The nanobody in this study covered a mixed surface on an N-acetyltransferase domain-containing protein: a helical stretch rich in aromatic and other nonpolar side chains, neighboring strands bearing several acidic groups, and the surrounding loops. All structures and binding effects described here came from computation, not experiment.

Target sequence: MLNKIVPYEENYHDNLIDIWYKAVCHTHTFLTDEDIEFYHQMLQNGALNEVEIWLELNENKEPTGFIGLDGAKIEMLFVDPKYHGRGIGSRLIKHAEKLKGSNLQVDVNEQNDGAYTFYKRFGFVQIGRSELDSSGRPFPLLHLVIKS

Starting nanobody: DVQLVESGGGLVNPGGSLRLSCAASGRTSSTRLTGWFRQAPGKEREFVVAIFRKGGTFDAVSLEGRFTISRDNAKNTVYLQINSLRPEDTAVYYCASLRRLAGLHEPMPEFGFYWGQGTLVTVSS

The two are predicted to dock like this:
Amino acid sequence: MLNKIVPYEENYHDNLIDIWYKAVCHTHTFLTDEDIEFYHQMLQNGALNEVEIWLELNENKEPTGFIGLDGAKIEMLFVDPKYHGRGIGSRLIKHAEKLKGSNLQVDVNEQNDGAYTFYKRFGFVQIGRSELDSSGRPFPLLHLVIKS
Amino acid sequence: DVQLVESGGGLVNPGGSLRLSCAASGRTSSTRLTGWFRQAPGKEREFVVAIFRKGGTFDAVSLEGRFTISRDNAKNTVYLQINSLRPEDTAVYYCASLRRLAGLHEPMPEFGFYWGQGTLVTVSS
Repeated sequence: MLNKIVPYEENYHDNLIDIWYKAVCHTHTFLTDEDIEFYHQMLQNGALNEVEIWLELNENKEPTGFIGLDGAKIEMLFVDPKYHGRGIGSRLIKHAEKLKGSNLQVDVNEQNDGAYTFYKRFGFVQIGRSELDSSGRPFPLLHLVIKS
Repeated sequence: DVQLVESGGGLVNPGGSLRLSCAASGRTSSTRLTGWFRQAPGKEREFVVAIFRKGGTFDAVSLEGRFTISRDNAKNTVYLQINSLRPEDTAVYYCASLRRLAGLHEPMPEFGFYWGQGTLVTVSS
């Protein structure tokens, strides 16, 4: 059976938080346990209500990844590490492009070469850069827009 | 950009209450989360409580629910109500605004917070 992309409903809340947590723990050695706990609390307590969420279900109706949108801006994109390499991220972005048009935008951390490479291969191009020093950390963001 | 101005700090007696205000100006439409942090003398900054643009709230569990956040969207102002004040609540209280929830194939290593200048709360001992 083909996988399905469906809109978010509250019954998926805990599954999506678990996907986020697994993704963080899989990829992010530079975050402290306190950082992870803060973002975990933030996500548990309302972050998924702040954006338009779409998720992919596998053949067993289990969520495997999700995308969060604010208009044409991609605010979140997470794929369960167990399901990496199966095109889930690309399908979620194609779904977003179908919904919002070909002017999708995303910000990526400059130090995240993997995310930058992924979006570049999908067809995003850099249009700007910002420094993230308001929290006292020099973690610049690259501003990307899709070229289709 | 977003600018944040706190007010309402001062000297209070133990058991008293204070209400702090955080007025936001500038590009407030991109703000997703506004919250309060505090820093006591000689300690690291700690999270107190936050509110999402759409109304969800969360707080630091160790503060036992004595800190309540609310928002007036018409005034672009967020309030912190502090009840049953204790001497250990003495700190500079900072308002902070998180403009984006960006977290791509990885969660955000850090979002850019906009910070206010802080307002001092002193609880007499």

Residues are numbered sequentially along each chain, not by an antibody scheme. Every mutation was made in the nanobody, and each variant was compared with the baseline, the best design up to that point.

The CDR2 variant p.Thr57Asn/p.Phe58Ser gave a large predicted loss. Thr57 had only grazed the target's Asn45, but Phe58 had lain against target residues Phe38, Gln41, Met42 and Asn45. The variant could not be placed with confidence. Losing the ring from that helical face was the likelier cause, although the mutations were not separated.

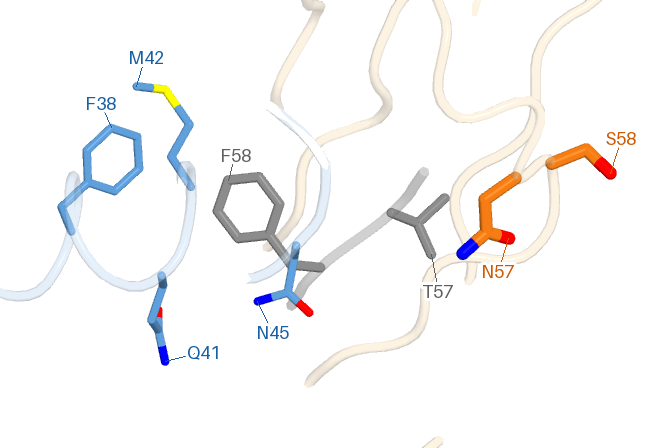
Mutations p.Thr57Asn/p.Phe58Ser are laid onto the earlier pose near target Phe38, Gln41, Met42 and Asn45, with old side chains gray, new ones orange and target residues blue. In every panel, a dashed line is a polar contact in that particular model; the description keeps to bonds found in a majority of the models.

With p.Phe52Ser/p.Gly55Tyr, also in CDR2, computed binding went down sharply. Phe52 had covered the target's Met42, Asn45, Gly46, Ala47 and Glu50, whereas Gly55 had no stable contact. No reliable pose emerged. Serine was probably too small and polar for that patch, though the added tyrosine may also have interfered.

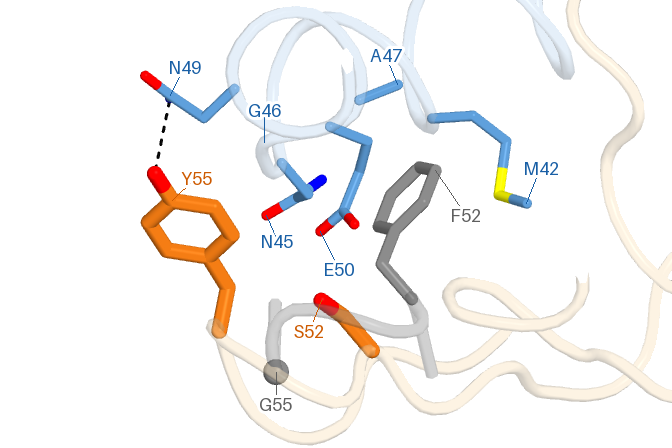
Mutations p.Phe52Ser/p.Gly55Tyr are shown with target Met42, Asn45, Gly46, Ala47, Asn49 and Glu50.

The CDR3 pair p.Leu98Ser/p.Leu104Ile left predicted binding about level. Position 98 gave up a marginal contact with target Met42. In a shifted pose, residue 104 left target Tyr119, packed against Phe78 and formed a backbone hydrogen bond to His28. The exchanges apparently balanced, and the starting design remained the baseline.

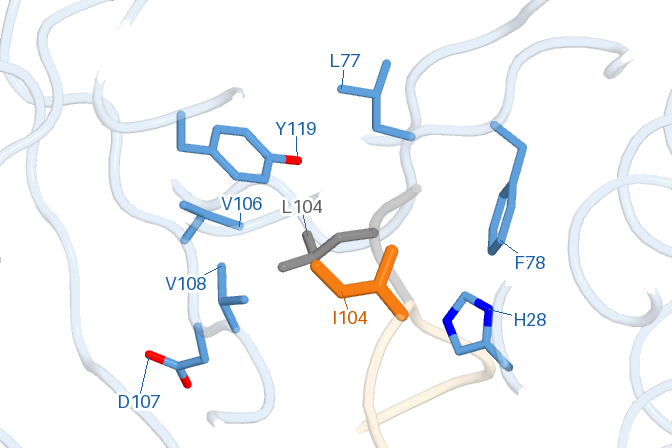
Mutation p.Leu104Ile is shown among target residues including His28, Phe78 and Tyr119.

For p.Met108Ser in CDR3, the predicted effect was positive. Methionine had packed against the target's Tyr39; serine instead hydrogen-bonded to it through the backbone. The pose shifted, and nanobody Leu104 moved from target Tyr119 to Tyr39, Leu43 and Met76, while nanobody Leu101 lost its packing on Met76. The smaller side chain may have let the loop settle differently. This variant became the baseline.

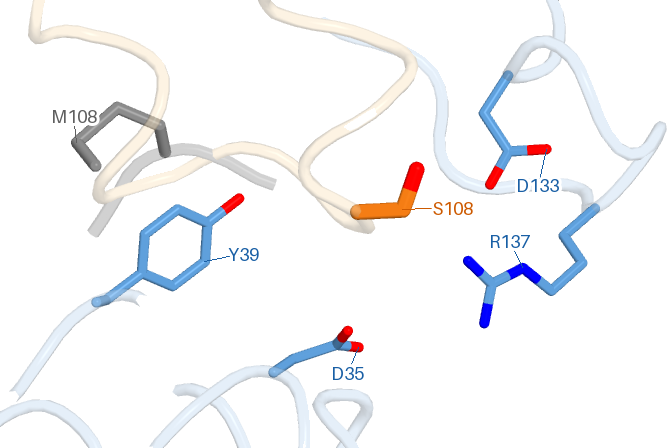
Mutation p.Met108Ser is shown near target Asp35, Tyr39, Asp133 and Arg137, with the old binder laid onto the new pose.

Combining p.Leu101Phe/p.Pro107Gly in CDR3 produced a predicted loss. Phe101 kept the backbone hydrogen bond to target Glu75 and spread across Met42, Ala47, Glu50, Val51 and Met76. Residue 107, however, traded packing on target Phe139 for a backbone hydrogen bond to Thr27, and nanobody Leu104 lost Leu43 and Met76 as the pose moved. Replacing rigid proline with flexible glycine may have cost more than the ring supplied.

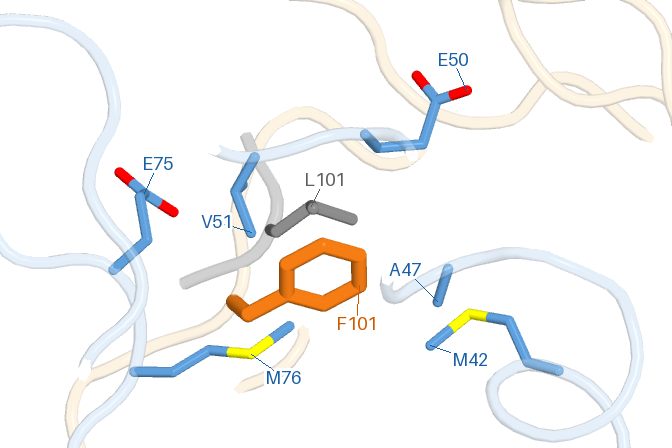
Mutation p.Leu101Phe is shown with target Met42, Ala47, Glu50, Val51, Glu75 and Met76.

Variant p.Phe52Ile/p.Pro109Leu ranked alongside the baseline and was not adopted. Ile52 preserved the phenylalanine's contacts except that with target Ala47. In CDR3, Leu109 retained proline's contact with target Phe38 and added Asp35 and Tyr39, while nanobody Leu104 lost some packing. A nonpolar side chain without a ring thus seemed able to serve at position 52, at least in this pairing.

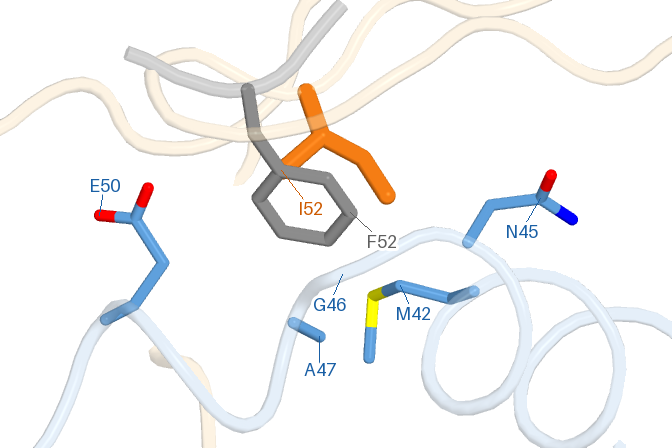
Mutation p.Phe52Ile is shown beside target Met42, Asn45, Gly46, Ala47 and Glu50.

Computed binding went up with p.Lys54Thr/p.Gly103Met. In CDR2, Thr54 lost lysine's hydrogen bond to the backbone of target Asn49, but kept its contacts with Glu50 and added a hydrogen bond there. Neighboring Arg53 gained a salt bridge to the same glutamate. In CDR3, Gly103 had scarcely reached target Tyr39, whereas Met103 packed against Tyr39 and Met42, as suits a flexible nonpolar chain, and made a backbone hydrogen bond to Tyr39. Either mutation could have contributed, and both were carried forward.

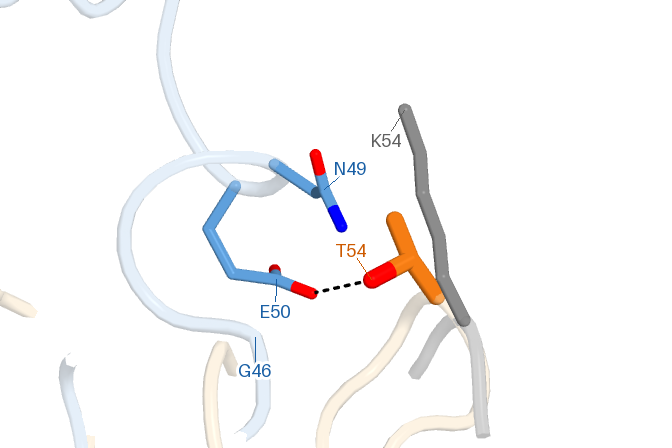
Mutation p.Lys54Thr is shown with target Gly46, Asn49 and Glu50.

The conservative CDR1 mutation p.Arg32Lys brought a predicted gain. Lysine retained the salt bridge to target Asp70 and the packing on Glu50, but lost arginine's hydrogen bond to the Glu50 backbone. Positive charge suited this acidic site in both cases, and the contacts did not explain the preference for lysine. Lys32 joined the baseline.

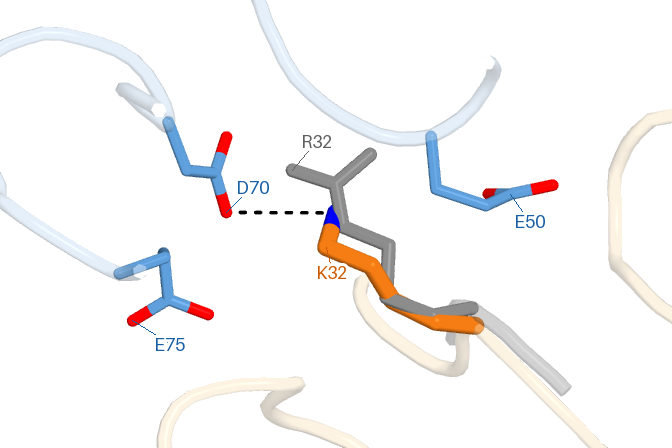
Mutation p.Arg32Lys is shown near target Glu50, Asp70 and Glu75.

In CDR3, p.Leu101Phe/p.Glu110Asp had an essentially neutral predicted effect. Phe101 added target Met42 and Val51 to leucine's contacts, and Asp110 formed a salt bridge with target Arg137, which glutamate had only brushed. The extra contacts did not earn the variant a place as baseline. The result did suggest that Phe101 was tolerable, and that the earlier loss depended on Gly107 or on the different background.

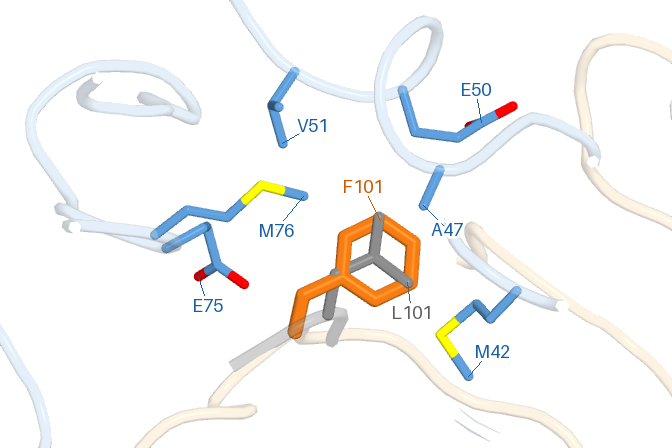
Mutation p.Leu101Phe is shown against target Met42, Ala47, Glu50, Val51, Glu75 and Met76.

Variant p.Phe52Ser/p.Ala102Met ranked far lower. It had no dependable pose, so new contacts could not be assigned. In CDR3, Ala102 had made only slight contact with target Glu75, and methionine might have crowded that space. The simpler inference was that Ser52 again left the patch around target Met42 uncovered.

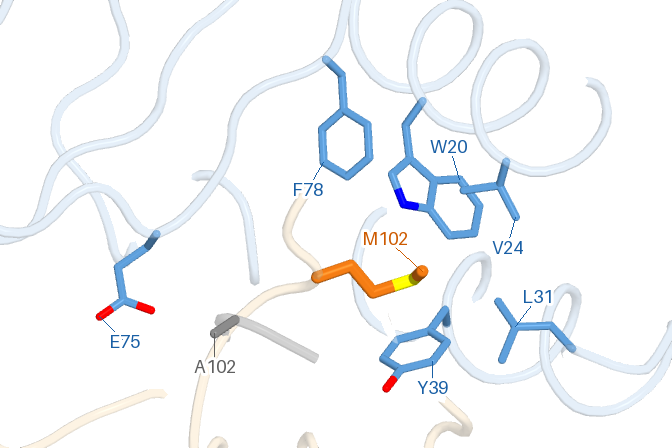
Mutation p.Ala102Met is shown with target Trp20, Val24, Leu31, Tyr39, Glu75 and Phe78.

Little changed in computed binding with p.Glu106Gly. This CDR3 glutamate had no persistent target contact in the baseline, and glycine merely skimmed target Phe30. The side chain appeared dispensable, but its removal offered no advantage and was not retained.

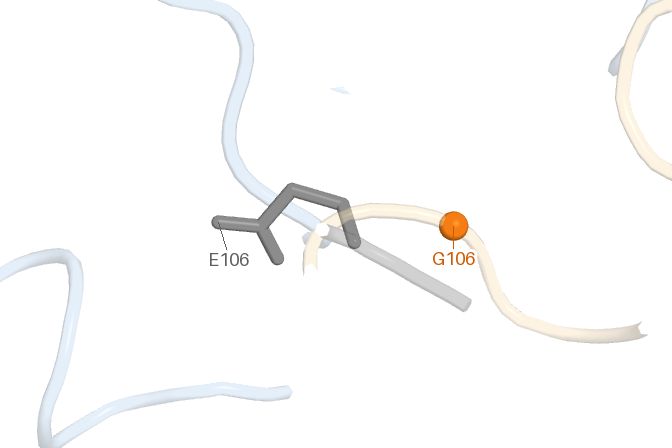
Mutation p.Glu106Gly is shown with the old binder laid onto the new pose and no target residue close enough to draw.

The predicted effect of p.Thr54Arg was likewise negligible. Arginine kept the backbone hydrogen bond and packing with target Glu50, dropped threonine's additional hydrogen bond, and reached the Asn49 backbone much as the original lysine had. Nanobody Arg53 lost its packing on Glu50. The backbone interaction shared by all these residues may have mattered more than the side chain. Thr54 stayed.

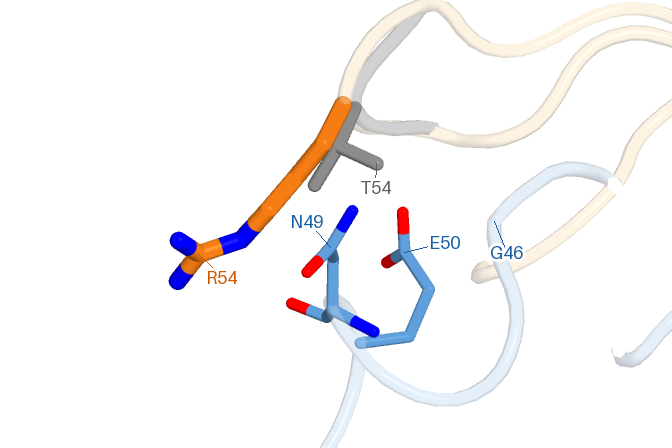
Mutation p.Thr54Arg is shown beside target Gly46, Asn49 and Glu50.

A large predicted loss followed p.Phe52Lys/p.Thr54Lys. The model no longer found a convincing pose to replace the packing of Phe52 and the hydrogen bonds of Thr54. Because Lys54 had been accommodated in the starting design, suspicion fell on Lys52. Even with target Glu50 nearby, a charged group was probably a poor cover for Met42, Gly46 and Ala47.

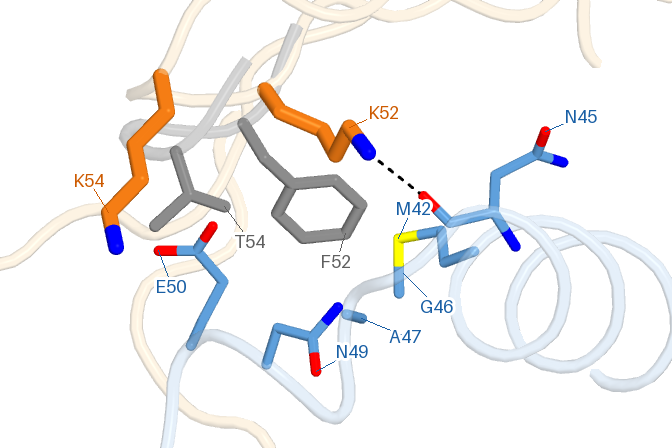
Mutations p.Phe52Lys/p.Thr54Lys are shown with target Met42, Asn45, Gly46, Ala47, Asn49 and Glu50.

With p.Ala102Gly, computed binding held roughly steady. The faint contact with target Glu75 gave way to a backbone hydrogen bond to Tyr39. Nanobody His105 gained packing on target Ala115, while nanobody Leu101 lost it on Glu50. These small trades seemed to cancel, and the baseline kept alanine.

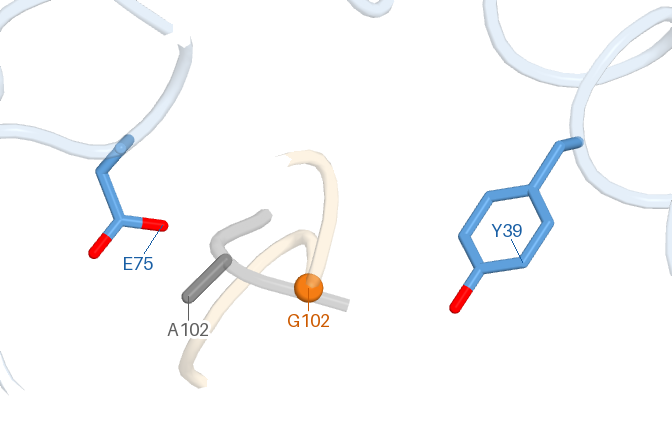
Mutation p.Ala102Gly is shown near target Tyr39 and Glu75.

On its own, p.Phe52Asn made the predicted effect strongly negative. The phenylalanine's packing from target Met42 to Glu50 was replaced by no pose that could be trusted. With no accompanying mutation, the loss could be assigned to position 52, supporting the inference that this patch required nonpolar bulk.

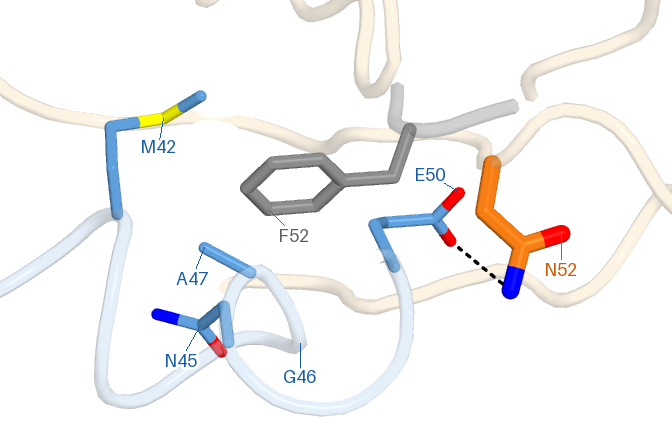
Mutation p.Phe52Asn is shown with target Met42, Asn45, Gly46, Ala47 and Glu50.

The best design carried p.Arg32Lys/p.Lys54Thr/p.Gly103Met/p.Met108Ser. It ranked far higher than the starting nanobody in predicted binding, and its interface was modelled with confidence.

Final nanobody: DVQLVESGGGLVNPGGSLRLSCAASGRTSSTKLTGWFRQAPGKEREFVVAIFRTGGTFDAVSLEGRFTISRDNAKNTVYLQINSLRPEDTAVYYCASLRRLAMLHEPSPEFGFYWGQGTLVTVSS

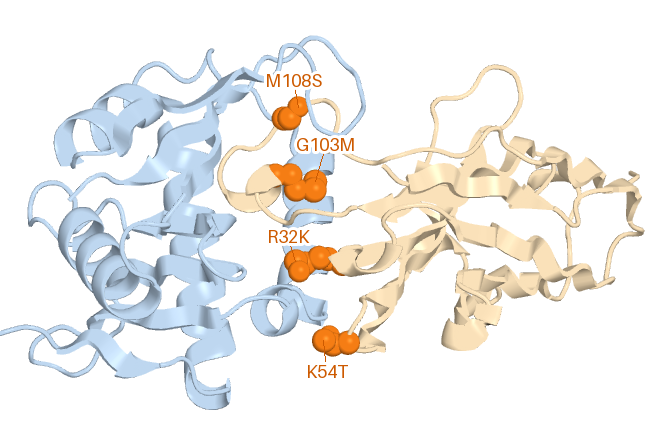
The whole final complex is shown with the target pale blue, the nanobody pale orange and side chains that differ from the start as orange spheres.

Above all, the predictions favored nonpolar cover for the target surface from Phe38 to Ala47. Nanobody Phe52 and Phe58 provided it, assisted by framework Phe47 on target Phe38, Met103 on Tyr39 and Met42, and Leu101 on Ala47 and Met76. Around this core, the target's acidic groups were met by positive side chains: Lys32 paired with Asp70, Arg53 with Glu50, and Arg100 with Glu75 and Asp107. At position 108, serine with a backbone hydrogen bond to target Tyr39 was preferred to methionine, while positions 54 and 106 allowed more freedom.

The substitutions to avoid, by these predictions, were polar or charged residues at position 52, where only isoleucine appeared to stand in for phenylalanine. Paired mutations also argued, less conclusively, against serine at 58 and glycine at 107. Additional contacts alone did not reliably improve computed binding.